# Fitting a minibinder to GTP cyclohydrolase

How can a small protein satisfy exposed backbone, greasy side chains and acidic groups on a single surface? That is the problem posed by this site on a GTP cyclohydrolase from Streptococcaceae, where a strand runs beside helices. All structures and binding outcomes here are predictions from computer models, not measurements.

Target sequence: MAFEQTNGRYASFGVVTSLPGEVIDSFWYVIDHYLKGVIPLKSVIRFSIKNRRGKITLVFSQEGYKNVLAVDLSSRFDPFYPSTILVMDKQGKETITLPDEVTLL

Starting binder, 67 residues: SWRAVVAAFRSLKGKTWSEETARPAREMAEEINRLIAILEADPGDSGALRELERVFAEWRRRFGSNN

Folding the sequences together gives this model.
């Protein structure tokens, strides 16, 4: 299982330039408090950023897991935010990134 | 030209920063994106261009050496 041992957390250029820090922090909060130890996480996990009454809802998914988990945030939705975020664990290096950056990592 | 600065900034795609570095990098990136938007709407704004060049040079000094 991935995300068991955190040795460092990183953000890609696309994430750094497109999301506010409070939203980035919310991804890590969701992982730490809703996902780790609850769901057997794979090394690549996916989130969709959705608009729900003007606020962000994060929708978790991963390959081979049929259920989705939705977490409502207090942060305002912005249509210019990326719609899909990937979080990757590589031997404890946990990176939040955009789908079009994955091949560049 | 300002488009060359924009291309240089966007060439950083795929680089990563630690959680500690990401916050100040994001704050400067927001300023760079704001200036790019001004120049997209008015490419002749020489004041915005000079500011973009200055801010991007500072970005490179602070964040460009480790990716």
């Amino acid at each position: 299982m991935a995300f068991e041992q955190t040795n460092g957390r990183y953000a890609s250029f696309g994430v750094v330039t497109s999301l506010p820090g409070e939203v980035i922090d919310s991804f890590w909060y969701v992982i730490d408090h809703y996902l780790k130890g609850v769901i057997p996480l794979k090394s690549v996990i996916r989130f969709s950023i959705k608009n729900r009454r003007g606020k962000i809802t994060l929708v978790f998914s991963q390959e081979g897991y049929k259920n989705v988990l939705a977490v409502d945030l207090s942060s305002r939705f912005d249509p210019f935010y990326p719609s899909t975020i990937l979080v990757m664990d590589k031997q404890g290096k946990e990176t939040i990134t955009l789908p079009d950056e994955v091949t560049l990592l | 030209s300002w488009r060359a600065v924009v291309a240089a900034f966007r060439s950083l795609k795929g680089k990563t920063w630690s959680e500690e570095t990401a916050r100040p990098a994001r704050e400067m990136a927001e300023e760079i994106n704001r200036l790019i938007a001004i120049l997209e709407a008015d490419p002749g704004d020489s004041g915005a261009l000079r500011e973009l060049e200055r801010v991007f040079a500072e970005w490179r000094r602070r964040f460009g050496s480790n990716n």

At the start, binder K15, W17 and E19 form backbone hydrogen bonds with target F13, A11 and R9, respectively. Binder F9, L12, W17 and W59 gather around target F13, while binder K13 forms a salt bridge with target D100. Every change below is in the binder, and each mutant is built on and compared with the best design so far.

## L to E at position 12, K to D at position 15

Problem: What happens to predicted binding with these two acidic replacements?

Solution: It likely falls sharply. Binder L12 rests against target F13, and binder K15 bonds to that residue's backbone, but the mutant cannot be placed reliably. Putting a charge beside an aromatic ring may be costly, though either change could be responsible.

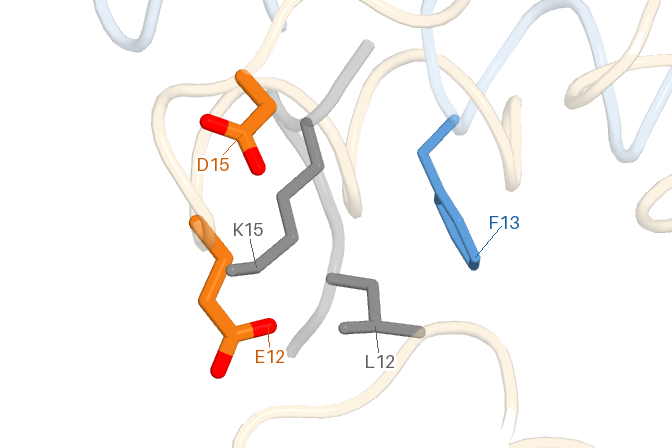
L to E at position 12 and K to D at position 15, overlaid on the earlier pose near target F13, with old side chains gray, new ones orange and target residues blue. Dashes in these pictures mark polar contacts in a single prediction; the description keeps to bonds found in a majority of the models.

## A to H at position 29

Problem: Is histidine here expected to enhance or reduce affinity?

Solution: It is expected to reduce it greatly. Binder A29 sits against target T17, and with histidine no dependable pose emerges. The ring may be too large for a space that accommodates a methyl group.

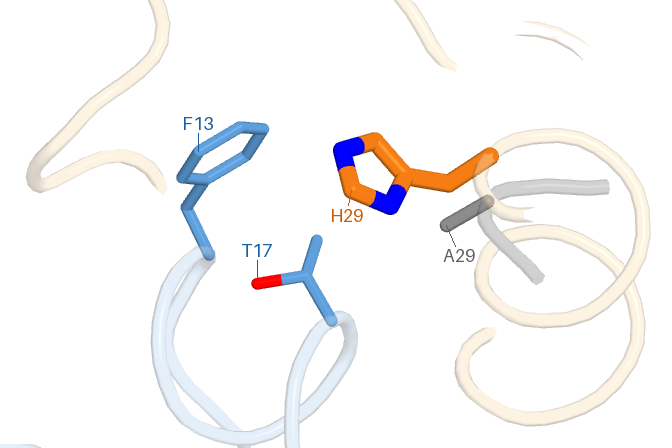
A to H at position 29, with target F13 and T17.

## T to H at position 16

Problem: What's the verdict on replacing this threonine with histidine?

Solution: Unfavorable, with much weaker predicted binding. Binder T16 lies along target A11 and S12, whereas the mutant's placement is uncertain. Branched threonine favors an extended backbone, so losing it may unsettle the strand pairing.

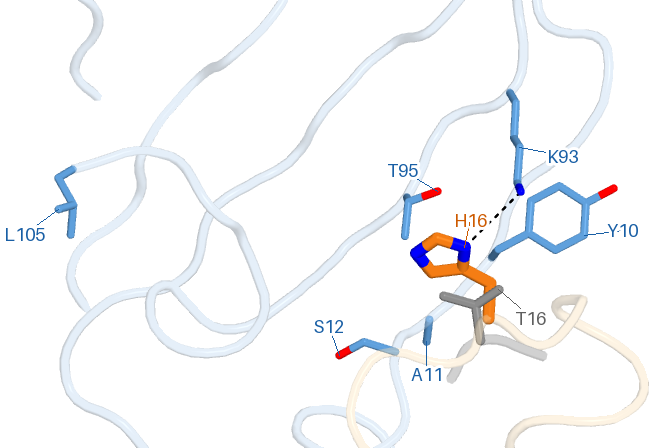
T to H at position 16, with target Y10, A11, S12 and T95.

## K to R at position 13, A to F at position 29

Problem: What happens to modelled binding when both side chains grow?

Solution: It likely goes down. Binder K13 normally meets target D100, E101 and L104, and binder A29 meets target T17, but the mutant has no trustworthy pose. Crowding at position 29 would fit the histidine result, although arginine may also contribute.

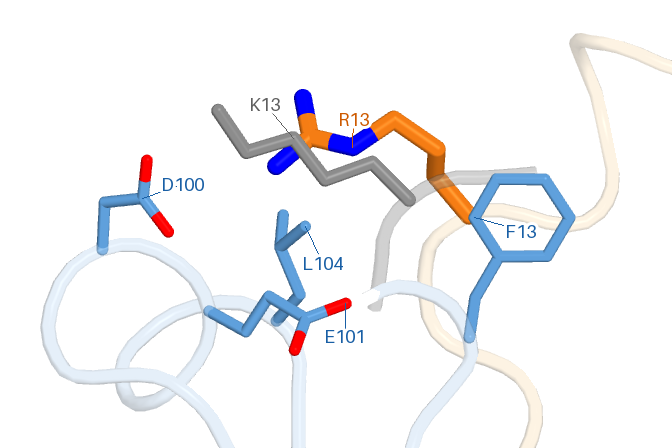
K to R at position 13, with target D100, E101 and L104.

## S to D at position 18, N to Q at position 67

Problem: Is this pair expected to enhance or reduce affinity?

Solution: It is expected to enhance it, and both changes carry forward. Binder D18, in the strand, touches target Y10 just as serine does, while binder W17 gains contact with target V16. Position 67 makes no steady target contact with either side chain. That hints at position 18, but the effects are not separated.

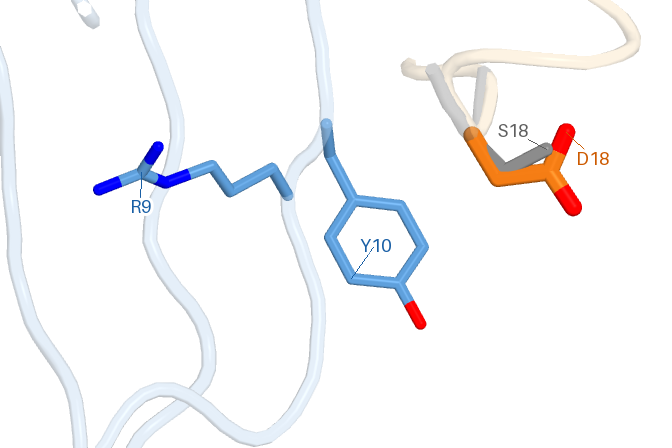
S to D at position 18, with target R9 and Y10.

## F to M at position 9, D to H at position 18

Problem: What's the verdict on methionine and histidine together?

Solution: Unfavorable, with weaker binding predicted. In the first helix, binder M9 still reaches target F13 but lacks phenylalanine's contact with target T17, which binder A29 also loses. Binder H18 stays against target Y10, and binder T16 gains target T95. Looser packing around target T17 may explain the decline, though neither change is tested alone.

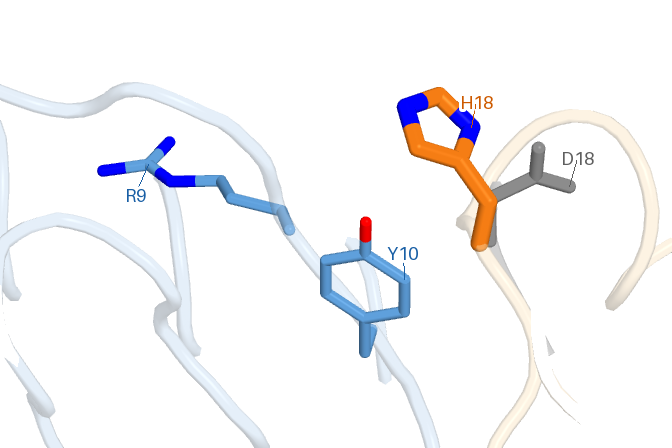
D to H at position 18, with target R9 and Y10.

## G to Y at position 14, K to Y at position 15

Problem: What happens to predicted binding with two tyrosines in the loop?

Solution: It likely drops steeply. Binder G14 and K15 use their backbones to hydrogen-bond with target E101 and F13, respectively, and the mutant finds no convincing fit. Glycine permits turns that strain other residues, so the loop's shape may be lost, or either ring may crowd it.

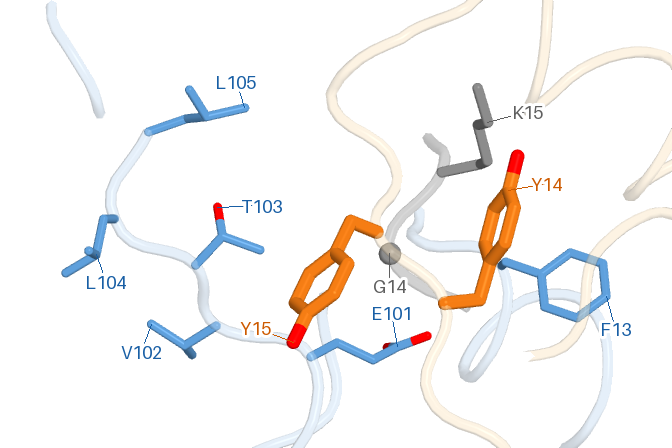
G to Y at position 14 and K to Y at position 15, with target F13, E101 and L104.

## K to A at position 13, E to L at position 19

Problem: Is removing these two charges expected to enhance or reduce affinity?

Solution: It is expected to reduce it. Binder A13 loses the salt bridge to target D100 and only grazes target F13, E101 and L104. Binder L19 keeps its hold on target R9 and adds target Y10 and W28. The losses at position 13 plausibly outweigh this new packing.

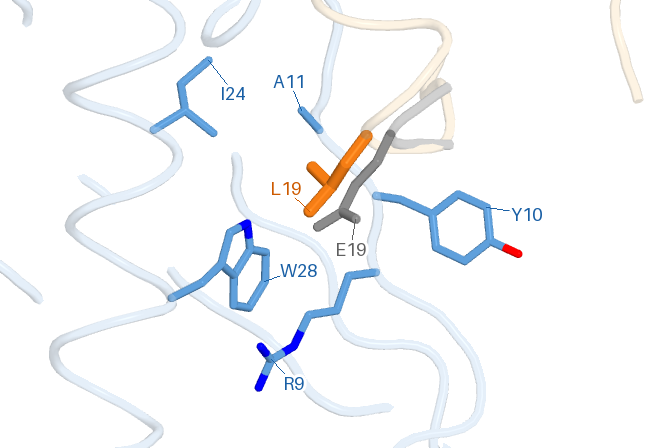
E to L at position 19, with target R9, Y10 and W28.

## D to W at position 18, R to F at position 26

Problem: What's the verdict on these aromatic replacements?

Solution: Strongly unfavorable for predicted binding. Binder D18 touches target Y10, and binder R26 stretches from the second helix across target V16, P20, G21 and I24. The mutant's position is unresolved. Rigid rings may fit poorly at either place.

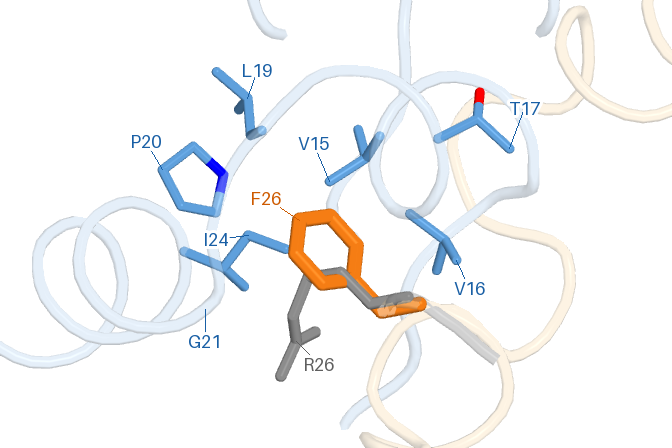
R to F at position 26, overlaid on the earlier pose, with target V16, P20, G21 and I24.

## G to N at position 14, D to E at position 18

Problem: What happens to computed binding with asparagine and glutamate here?

Solution: It likely goes far down. Without a reliable pose, neither the bond from binder position 14 to target E101 nor the contact from position 18 to target Y10 can be confirmed. Both mutants lacking G14 fare badly, suggesting that the loop needs glycine, but each carries a second change.

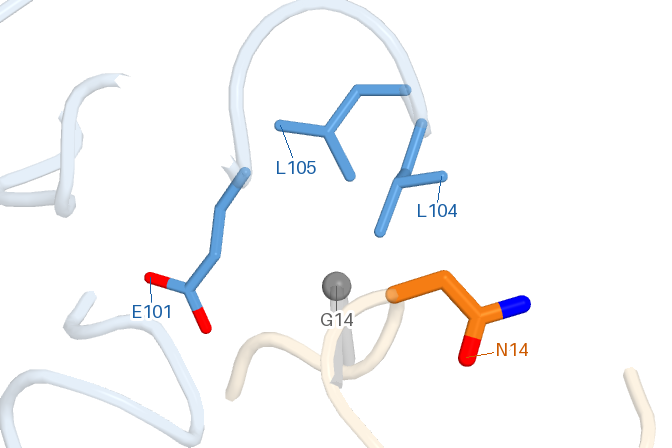
G to N at position 14, with target E101, L104 and L105.

## E to Y at position 19

Problem: Is tyrosine here expected to enhance or reduce affinity?

Solution: It is expected to reduce it. Binder Y19, at the start of the second helix, retains the backbone bond and packing with target R9. It also reaches target I24 and W28 and hydrogen-bonds to target D25. These contacts do not explain the decline, a reminder that touching more of the target need not help.

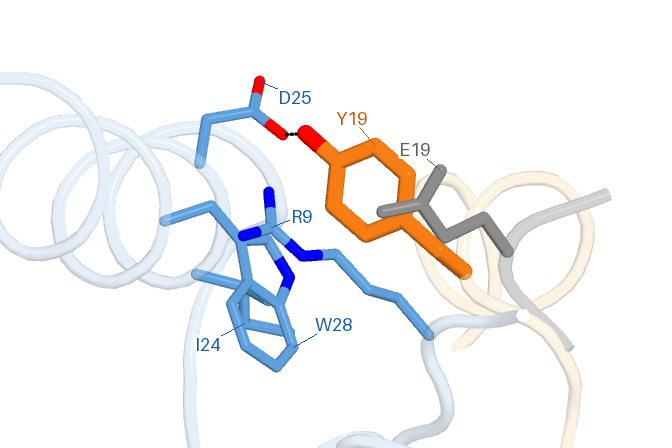
E to Y at position 19, with target R9, I24, D25 and W28.

## K to L at position 13

Problem: What's the verdict on leucine in place of this lysine?

Solution: Unfavorable, with far weaker binding expected. Binder K13 lies against target D100, E101 and L104 and pairs its charge with D100, while the mutant cannot be positioned with confidence. Leucine offers hydrocarbon without a positive tip, which probably suits this acidic patch poorly.

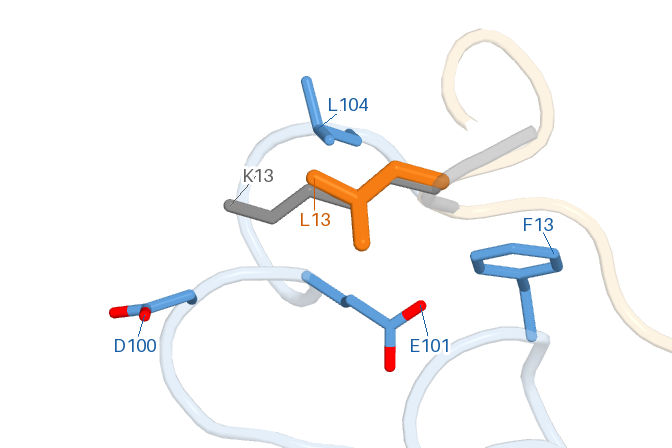
K to L at position 13, with target D100, E101 and L104.

## F to L at position 9, R to E at position 10

Problem: What happens to predicted binding with these changes in the first helix?

Solution: It likely weakens greatly. Binder F9 covers target F13 and T17, while binder R10 only brushes target F13. The mutant has no credible pose. Losing the ring would fit the methionine result, but the charge reversal could also matter.

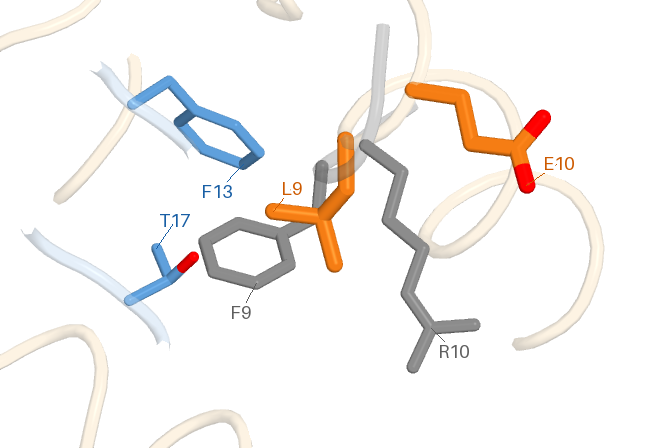
F to L at position 9 and R to E at position 10, with target F13 and T17.

## D to P at position 18

Problem: Is proline here expected to enhance or reduce affinity?

Solution: It is expected to do neither, so aspartate stays. Binder P18 still touches target Y10, though binder W17 loses target V16. Apparently neither that lost contact nor a negative charge at position 18 is essential.

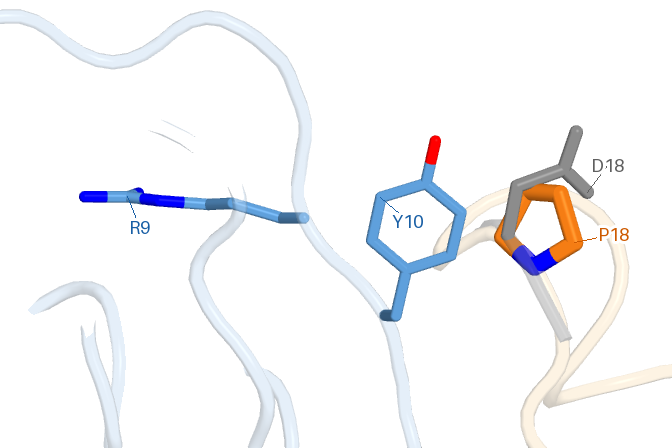
D to P at position 18, with target R9 and Y10.

## E to L at position 19, N to Q at position 33

Problem: What's the verdict on this pair in the second helix?

Solution: Favorable: predicted binding improves greatly, and both changes carry forward. Binder L19 keeps the backbone bond to target R9 and adds packing with target Y10 and W28. Binder Q33 preserves asparagine's bond to the backbone of target T17, while binder A29 loses touch with that residue.

Leucine plausibly suits the aromatic patch better than glutamate or the bulkier tyrosine. Unlike the earlier L19 mutant, this one retains binder K13, but glutamine may share the credit.

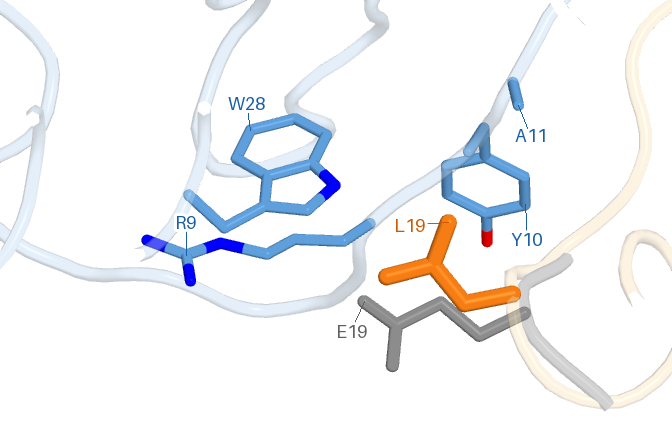
E to L at position 19, with target R9, Y10, A11 and W28.

## L to F at position 12

Problem: What happens to modelled binding with phenylalanine here?

Solution: It likely rises sharply, and the change is kept. Binder F12 meets target F13, as leucine does, while binder W17 loses contact with target S12. No new partner accounts for the gain, but the larger ring may fit more snugly against the target's own.

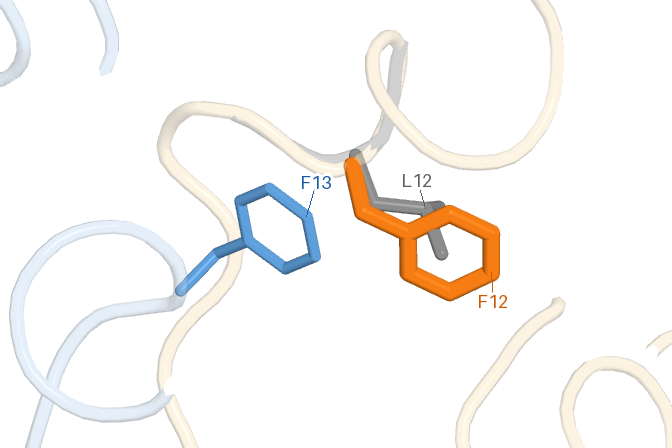
L to F at position 12, with target F13.

## What does this target want from a binder?

The best design overall is: SWRAVVAAFRSFKGKTWDLETARPAREMAEEIQRLIAILEADPGDSGALRELERVFAEWRRRFGSNQ

It combines L to F at position 12, S to D at position 18, E to L at position 19, N to Q at position 33 and N to Q at position 67. It is predicted to bind far better than the starting design, with a confidently modelled interface.

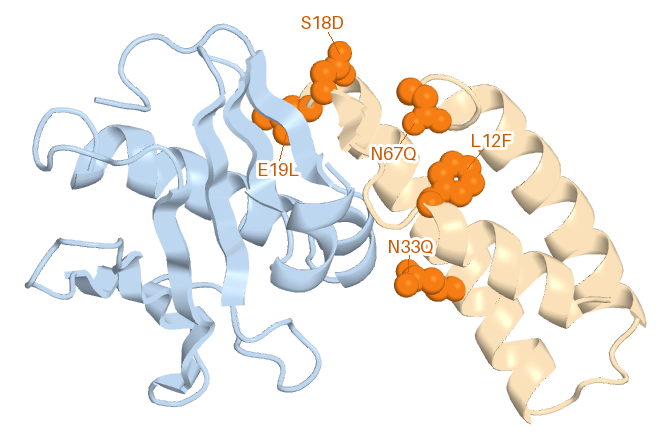
The final complex, with the target pale blue, the binder pale orange and side chains that differ from the start as orange spheres.

The predictions favor an aromatic cluster of binder F9, F12, W17 and W59 around target F13, beside backbone pairing through binder positions 15, 17 and 19. They favor lysine at position 13 facing target D100, threonine at position 16 and probably glycine at position 14. Binder L19 against target Y10 and W28 does well together with binder Q33 bonded to target T17. Binder R26 remains across target V16, P20 and G21, and position 18 accepts aspartate or proline.

In the binder, the predictions argue against histidine at position 16 or 29, leucine at 13 and tyrosine at 19. With less certainty, because the changes come in pairs, they also discourage a charge at position 12, losing the ring at 9, and adding rings at 14, 15, 18 or 26.